A binder for large ribosomal subunit protein uL29 from Cyanobacteriota faces a helical surface where exposed aromatic and aliphatic side chains lie among charged ones, many of them lysines and arginines. The chemical problem is to cover the nonpolar parts without stripping water from charges that then find no partner. All structures and binding effects described here came from computation, and none from experiment.

Target sequence: MALPKIEDARKLSDEELAEEIAATKRKLFDLRFQQATRRLEKPHEFKHTKHRLGQLMTVEREREIAQTEIAVNSEQ

Starting antibody Fv: VH: QVQLQESGPGLVKPSETLSLTCTVSGFSLSLSFWHWVRQAPGKGLEWLGVITDDGSTIYNTPFTSRLTISVDTSKNQFSLKLSSVTAADTAVYYCAREEYTDFEHWGQGTLVTVSS VL: EIVLTQSPDFQSVTPKEKVTITCRASQSVDDFLHWYQQKPDQSPKLLIKHASTLESGIPSRFSGSGSGTDFTLTINSLEAEDAATYYCQQGDVLPLTFGQGTKLEIK

Predicted structure:
């Protein structure tokens, strides 16, 4: 299974990004629960989910920084 | 800004139940994992367990028979109950919010002493 | 359970010197290793997340490195205010675990 690409996260609208972050966090909790109860059969899925969440949060941070820069420039 | 604050009795008698509540402000419970961590005086940090907003929990192994963590989304609170306490349960109890596997936000901590 | 072993347990250090604290995991935690500072009567404070990412508001003299099982926290020029206890924490596998702590004191 190929690792997710950050470019796919960058295509999401703000609303889609928020929804995907929430869904990915829930999936990560479910995988942690499977691991803690020794039911995790696909360790690559855990790795992919961690990687995906990191990409989504990176895009979220990038958009927050961009909104701050727009606000500062418009006040000049 | 997210703020967490622990509340509850600071003194609990042996064999009774320790009960604490974490009140969360500035953030909804529905998007994070909520943890309890404790620290005995002069000792290190000990993870107790985690709860999600839908009530799913995982407890650290030594506490599975005595620990209950619950959530009340209408009050934006989550709670800890530890039954059958002994002097070994004397500690500062922290609630904490997990961001992405790390604990960025912690409560101030509350000391609970188990003593006759 | 993943055991995190810190070294040293205690160190008395001179201001302006470089300090290195290590954390060794009993199995790989990838980069899900985080560092905290705790001063007396205070909550832990996140310093470094994901092995090497400096938390917002933390002075740049703090840095982190490593992956897998061997991790290092570095204070590049120690300040008096850095006297504290330092903990590593892994977030990869439940139960979450902390290192036993490293106490730094100023000479």
């Amino acid at each position: 299974m190929a690792l997710p690409k950050i470019e796919d996260a960058r295509k999401l609208s703000d609303e889609e990004l928020a929804e995907e972050i929430a869904a990915t966090k829930r999936k990560l909790f479910d995988l942690r629960f499977q691991q803690a109860t020794r039911r995790l059969e696909k360790p690559h899925e855990f790795k992919h989910t961690k990687h995906r969440l990191g990409q989504l949060m990176t895009v979220e941070r990038e958009r927050e920084i961009a909104q701050t820069e727009i606000a500062v420039n418009s006040e000049q | 800004q997210v703020q967490l604050q622990e509340s509850g009795p600071g003194l609990v008698k042996p064999s009774e139940t320790l009960s604490l509540t974490c009140t969360v402000s500035g953030f909804s419970l529905s998007l994070s994992f909520w943890h309890w961590v404790r620290q005995a005086p002069g000792k290190g940090l000990e993870w107790l367990g985690v709860i999600t907003d839908d009530g799913s929990t995982i407890y650290n192994t030594p506490f599975t028979s005595r620990l209950t963590i619950s959530v009340d989304t209408s009050k934006n609170q989550f709670s800890l109950k530890l039954s059958s306490v002994t002097a070994a349960d004397t500690a500062v109890y922290y609630c904490a919010r997990e961001e992405y596997t790390d604990f960025e936000h912690w409560g101030q901590g509350t000391l609970v002493t188990v003593s006759s | 359970e993943i055991v995190l072993t810190q070294s040293p347990d205690f160190q008395s250090v001179t201001p302006k010197e470089k300090v290195t604290i290590t954390c060794r995991a009993s199995q790989s935690v990838d980069d899900f290793l985080h560092w905290y500072q705790q001063k007396p009567d205070q909550s832990p404070k996140l310093l470094i997340k994901h092995a090497s990412t400096l938390e917002s508001g933390i002075p740049s003299r703090f840095s982190g490195s490593g992956s897998g099982t061997d991790f290092t926290l570095t204070i590049n020029s120690l300040e008096a205010e850095d006297a504290a206890t330092y903990y590593c924490q892994q977030g990869d596998v439940l139960p979450l675990t902390f290192g036993q702590g490293t106490k730094l004191e100023i000479k």

Binder residues carry the prefix H: for the heavy chain or L: for the light chain, and residues without a prefix belong to the target. Numbering runs sequentially along each chain and follows no antibody scheme.

In the starting model, H:Phe33, H:Thr52 and H:Ser56 surrounded Phe29, while H:Tyr100 lay along the helix from Lys50 to Met57. Salt bridges joined H:Asp54 to Arg26, H:Glu98 to Arg32 and L:Asp92 to Lys50. Each variant was made from, and compared with, the best design so far, called the baseline.

H:F33I, in CDR-H1, was predicted to be neutral. The phenylalanine had touched both Lys25 and Phe29, and isoleucine kept only Phe29. Lys25 also lost its hydrogen bond with the H:Leu31 backbone but formed a salt bridge with H:Glu99, while L:Asp30 paired with Lys50. These adjustments may have offset the smaller side chain. The baseline stayed unchanged.

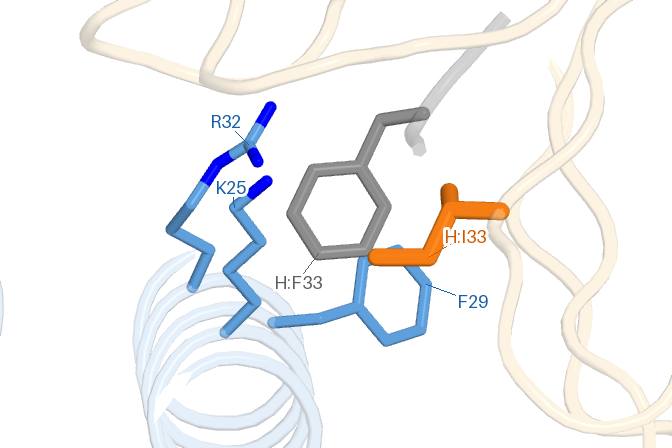
H:F33I near Lys25, Phe29 and Arg32, with the old side chain gray, the new one orange and target residues blue. Throughout, dashed lines are the polar contacts of just the one model drawn; only those that persist from model to model count as bonds in the text.

H:T52D/H:I58L, both in CDR-H2, scored below the baseline. H:Thr52 had rested against Phe29, and H:Ile58 against Arg32 and Phe33. The variant could not be placed reliably on the target, so its contacts were unknown. A carboxylate beside the Phe29 ring could be costly to desolvate, although this pair alone could not assign the loss.

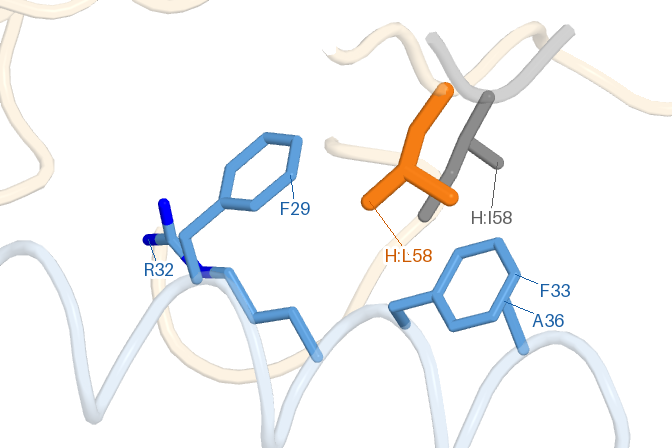
The H:I58L mutation with Phe29, Arg32, Phe33 and Ala36.

H:I58L by itself scored level with the baseline and was not kept. Leucine held on to Phe33 but no longer packed against Arg32; elsewhere, L:Asp30 gained a salt bridge to Lys50 and L:Val93 left Gln35. Since leucine was tolerated, the preceding loss probably came from H:T52D or from the combination.

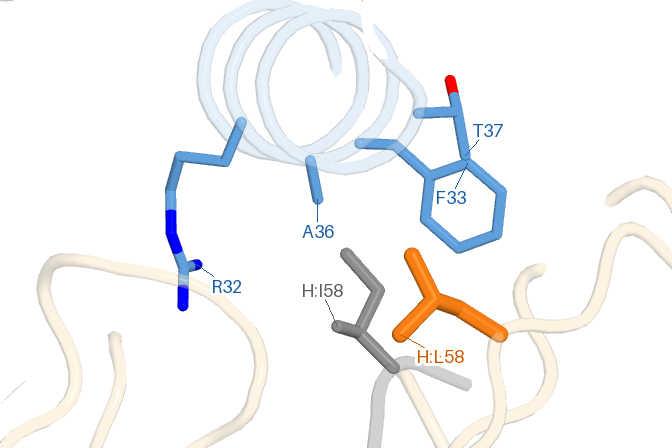
H:I58L beside Arg32, Phe33, Ala36 and Thr37.

H:Y100K/L:L94H was predicted to be strongly deleterious. In CDR-H3, the tyrosine had covered Lys50, Leu53, Gly54 and Met57 and hydrogen-bonded to the Lys50 backbone, while the CDR-L3 leucine had leaned on Arg32. No dependable binding geometry emerged. Both mutations put more polar groups where nonpolar surface had met the target, and lysine added positive charge near Lys50, so either could have contributed.

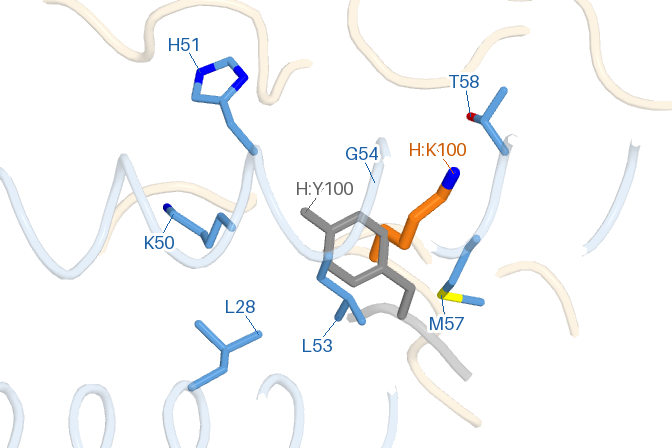
H:Y100K with Leu28, Lys50, Leu53, Gly54 and Met57 among the target residues shown.

H:I58S made no appreciable difference to the prediction. Serine gave up the isoleucine's packing against Arg32 and Phe33 and only grazed Ala36. That so much side chain could go unmissed suggested that isoleucine had contributed little, though it remained in the baseline.

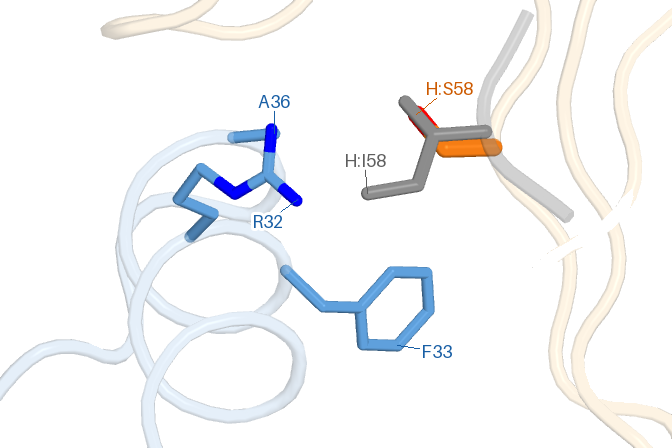
H:I58S next to Arg32, Phe33 and Ala36.

H:S56G, in CDR-H2, was predicted to be neutral and was not carried forward. Serine had lain against Phe29, which glycine scarcely reached. Neither the hydroxyl nor that small contact therefore appeared to matter much.

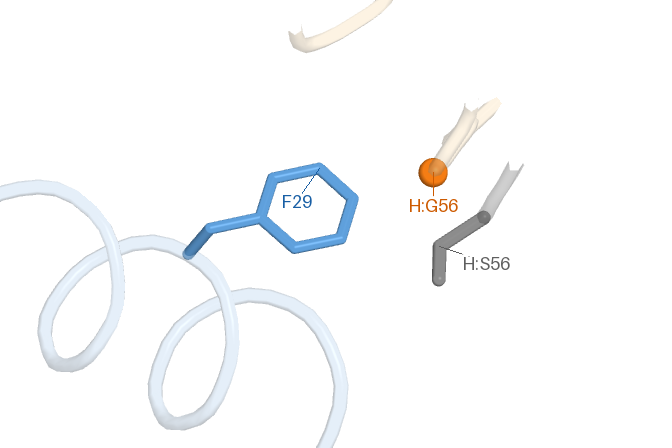
H:S56G beside Phe29.

H:I58D scored below the baseline. The model gave no trustworthy arrangement to compare with the isoleucine's contacts at Arg32 and Phe33. Because serine had been tolerated here, lost bulk was an unlikely explanation. More plausibly, a negative charge was poorly accommodated near the Phe33 ring, even with an arginine close by.

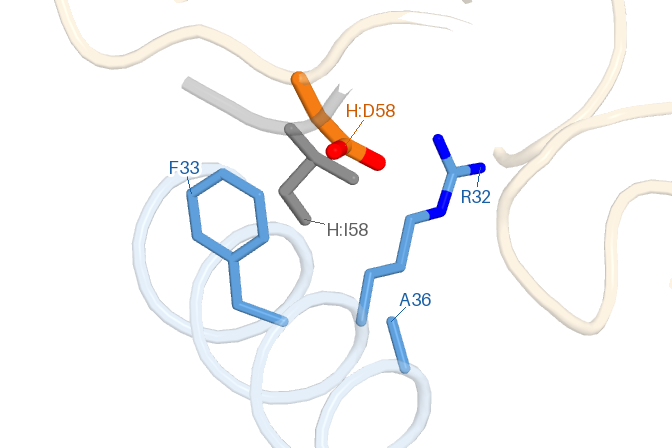
H:I58D with Arg32, Phe33 and Ala36.

The CDR-H3 variant H:E98Y/H:E99W was predicted to be deleterious. H:Glu98 had formed a salt bridge with Arg32, and H:Glu99 had touched Met57. Where the aromatic replacements would sit remained uncertain. Removing acids from a loop facing basic residues could have hurt, as could crowding it with large rings, and the two mutations were not separated.

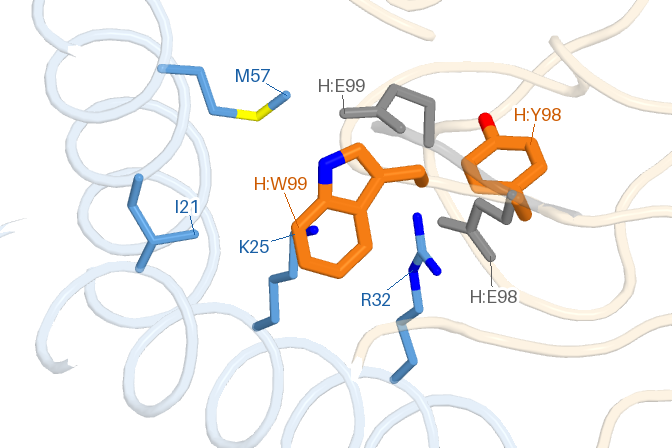
H:E98Y/H:E99W laid onto the earlier design's pose, near Ile21, Lys25, Arg32 and Met57.

H:F33L/L:D92L fell below the baseline. It removed both the ring that met Lys25 and Phe29 and the CDR-L3 carboxylate that paired with Lys50, and it yielded no reliable complex. The earlier tolerance of isoleucine at H:33 made the lost salt bridge a reasonable suspect, but leucine has a different shape and could also have fitted poorly.

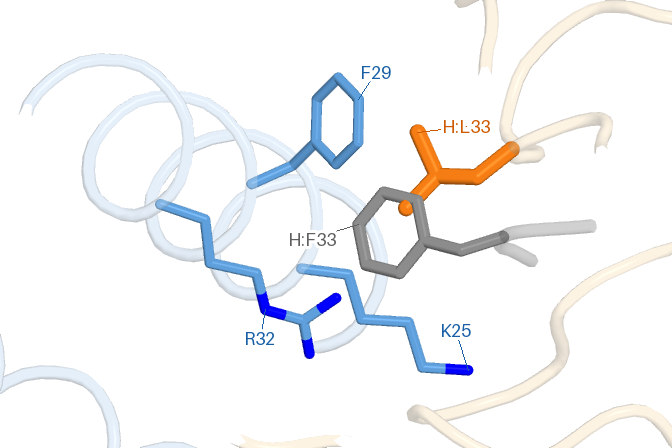
The H:F33L mutation near Lys25, Phe29 and Arg32.

H:D54T/H:I58V scored about the same as the baseline, which was retained. Threonine lost the salt bridge to Arg26 and made only glancing contact with it. Valine kept Phe33 but not Arg32, and H:Tyr100 picked up Leu28. The H:Asp54 salt bridge thus seemed dispensable in this setting, perhaps because water competes well for an exposed ion pair.

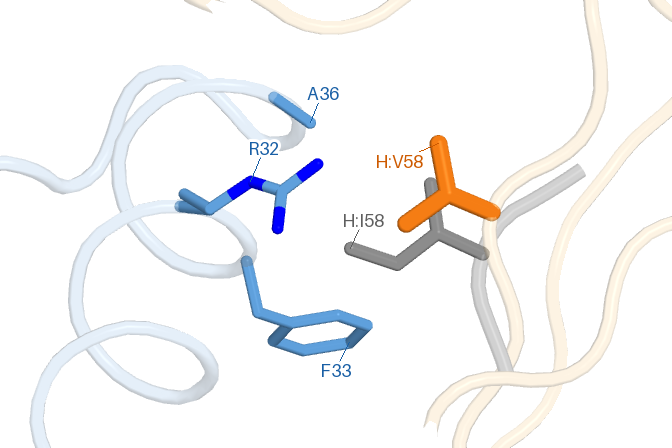
The H:I58V mutation beside Arg32, Phe33 and Ala36.

H:F33N was predicted to be strongly deleterious. A small polar amide replaced the ring that had packed against Lys25 and Phe29, and the binder no longer settled into a credible position. Set beside the neutral isoleucine, this suggested that the position needed a sizeable hydrophobic group more than aromaticity as such.

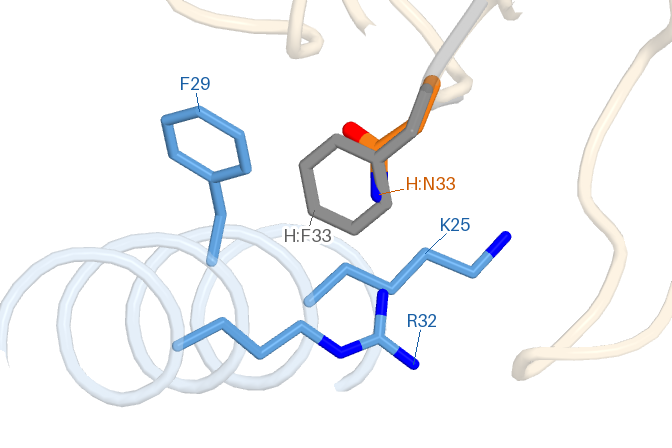
H:F33N laid onto the earlier design's pose, with Lys25, Phe29 and Arg32.

H:S56F/H:Y100R scored far below the baseline. The serine had touched Phe29 and the tyrosine had spanned Lys50 to Met57, but the new contacts could not be established. As with lysine earlier, a cation at H:100 accompanied a large loss, consistent with poor packing or repulsion from Lys50. Neither variant isolated that position, however, and the bulky phenylalanine may have had its own cost.

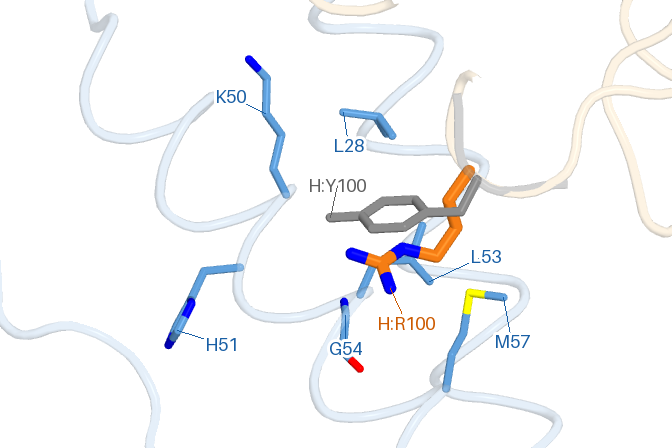
H:Y100R laid onto the earlier design's pose, near Leu28, Lys50, Leu53 and Met57.

H:S56K/H:I58F was predicted to be beneficial and became the baseline. Lysine preserved the serine's contact with Phe29 and added a salt bridge to Asp30, a natural fit for a hydrocarbon stem ending in a charge. Phenylalanine packed against Phe33 and Ala36, where isoleucine had met Arg32 and Phe33. Either mutation or both could have supplied the gain.

The surrounding interface shifted as well. H:Phe33 and H:Asp54 now packed against Arg26, the backbone hydrogen bond to Lys25 passed from H:Leu31 to H:Glu99, and H:Arg97 no longer sat near the like charge of Lys25. The salt bridge between H:Glu98 and Arg32 was lost.

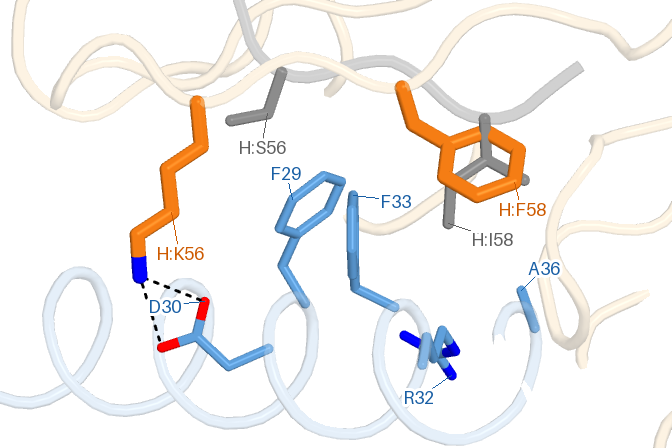
H:S56K/H:I58F with Phe29, Asp30, Arg32, Phe33 and Ala36.

H:F33W/H:T101W scored below the new baseline. Tryptophan at H:33 kept Phe29 but lost Lys25 and Arg26. At H:101, where threonine had only brushed Arg32, tryptophan reached Leu28, Arg32, Phe46 and Lys50. H:Glu98 regained its salt bridge, while H:Tyr100 left Leu28 and the H:Glu99 hydrogen bond to Lys25 disappeared. The added surface apparently did not repay the disturbance around Lys25 and Arg26, though which ring was responsible stayed unresolved.

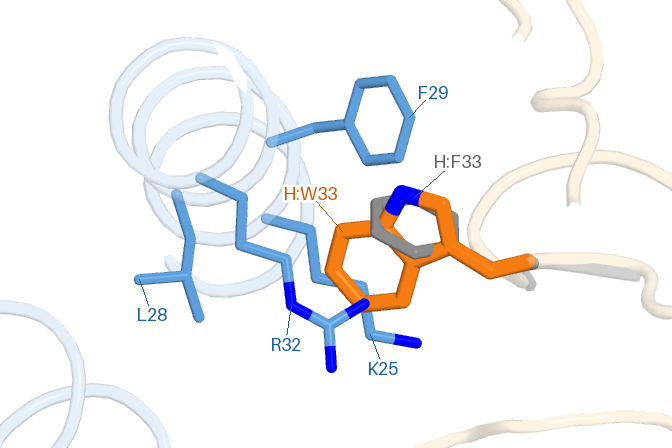
H:F33W near Lys25, Leu28, Phe29 and Arg32, with the old binder laid onto the new pose.

H:F33V was predicted to be deleterious. Valine made no persistent contact with the target, whereas phenylalanine had engaged Lys25, Arg26 and Phe29. Arg32 also traded its bonds with L:Asp92 for others with H:Glu98 and L:Gly91. Valine was probably too short to fill the space; the slightly larger isoleucine had reached Phe29, albeit on the earlier baseline.

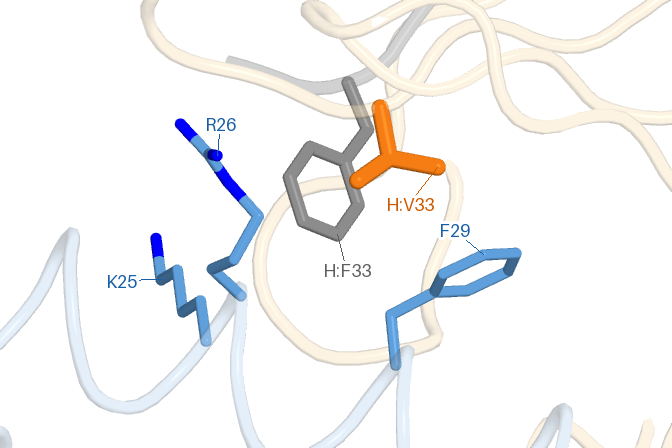
H:F33V beside Lys25, Arg26 and Phe29.

H:D53I/L:F32V came out far below the baseline. H:Asp53 had packed against Arg26 and formed a salt bridge with it, and L:Phe32 in CDR-L1 had lain against Lys50. Neither replacement held a steady contact, and packing at Ala22 and Met57 was lost too. New salt bridges from H:Glu98 and H:Glu99 did not compensate. Releasing separate parts of the site together may explain the size of the loss.

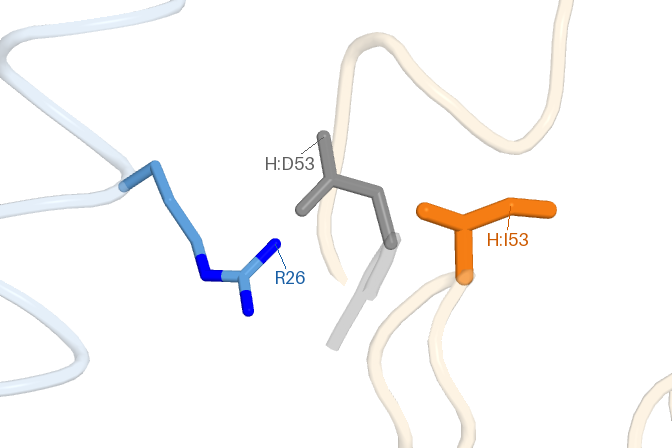
H:D53I beside Arg26, with the old binder laid onto the new pose.

H:E99R scored above the baseline and was carried forward. The backbone hydrogen bond to Lys25 survived, and the arginine side chain formed salt bridges with Glu60 and Glu64. Its neighbour H:Tyr100 left Leu28, packed against Ile21 and Lys25, and hydrogen-bonded to Glu60. This single mutation accounted for the gain, probably by matching an acidic patch on an otherwise largely basic site and letting the tyrosine settle differently.

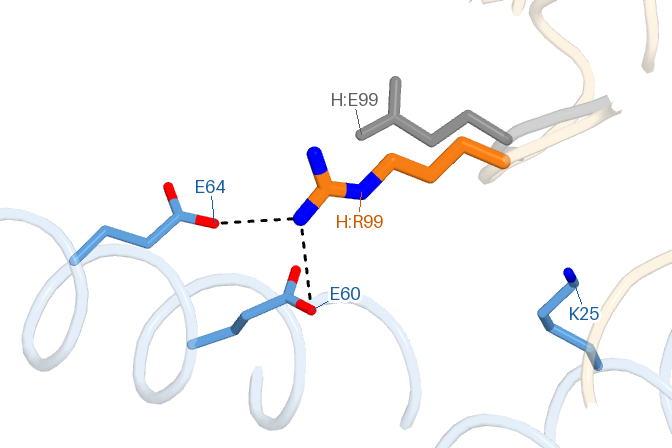
H:E99R with Lys25, Glu60 and Glu64.

H:T57A/H:R99E was predicted to be strongly deleterious. Alanine at H:57 only skimmed Phe29 and Phe33, much as threonine had skimmed Phe33. The restored glutamate kept the backbone hydrogen bond to Lys25, but the salt bridges to Glu60 and Glu64 vanished along with the tyrosine's newly gained contacts. This reversal supported the importance of arginine, although a cost from H:T57A could not be excluded.

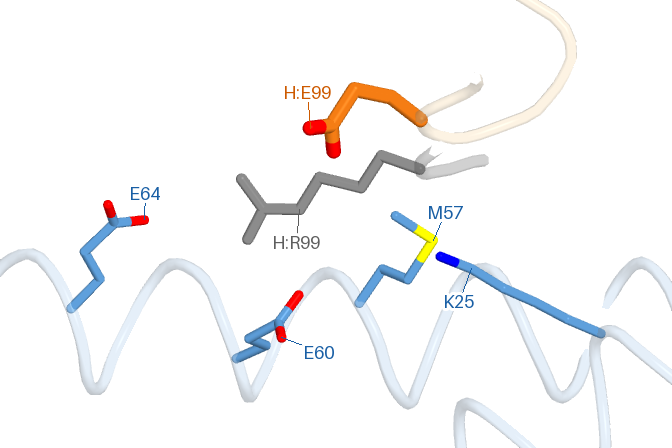
The H:R99E mutation near Lys25, Met57, Glu60 and Glu64.

The best design overall carried H:S56K/H:I58F/H:E99R, with the light chain unchanged. It scored far above the starting design, and its interface was predicted with moderate confidence.

Final sequence: VH: QVQLQESGPGLVKPSETLSLTCTVSGFSLSLSFWHWVRQAPGKGLEWLGVITDDGKTFYNTPFTSRLTISVDTSKNQFSLKLSSVTAADTAVYYCARERYTDFEHWGQGTLVTVSS VL: EIVLTQSPDFQSVTPKEKVTITCRASQSVDDFLHWYQQKPDQSPKLLIKHASTLESGIPSRFSGSGSGTDFTLTINSLEAEDAATYYCQQGDVLPLTFGQGTKLEIK

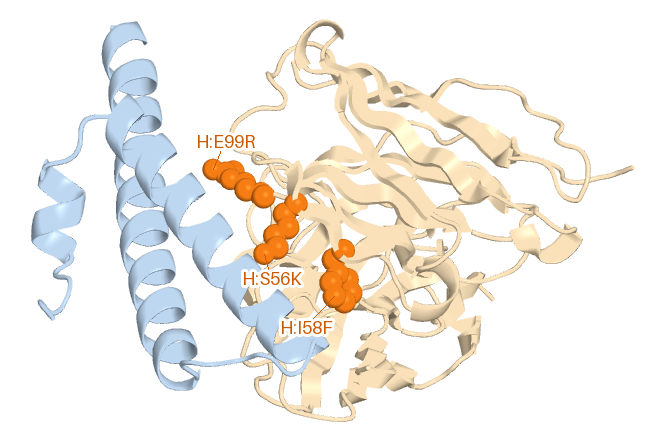
The whole final complex, with the target pale blue, the binder pale orange and the side chains that differ from the start as orange spheres.

The predictions favored a binder that covered Phe29 and Phe33 with nonpolar surface and answered the surrounding charges locally. At the centre, that meant a substantial hydrophobic residue at H:33, where nothing tried surpassed phenylalanine, supported by H:Val50, H:Thr52 and L:Leu94. Lysine at H:56, reaching Asp30, and phenylalanine at H:58 were favored as a pair. The clearest single gain was arginine at H:99, facing Glu60 and Glu64, next to a tyrosine at H:100 that covered Ile21, Lys25, Leu53 and Met57. Basic target residues were met by aspartates, with H:Asp53 at Arg26, L:Asp92 at Arg32 and Lys50, and L:Asp30 at Lys50, against which L:Phe32 also packed.

The predictions disfavored small or polar residues at H:33, an acid at H:58 and probably one at H:52. On the weaker evidence of paired mutations, they also argued against cations at H:100, added bulky rings in CDR-H3, and removing H:Asp53, L:Asp92 or L:Phe32. The preferred charge at each position followed the nearest target side chains more than the site's overall basic character.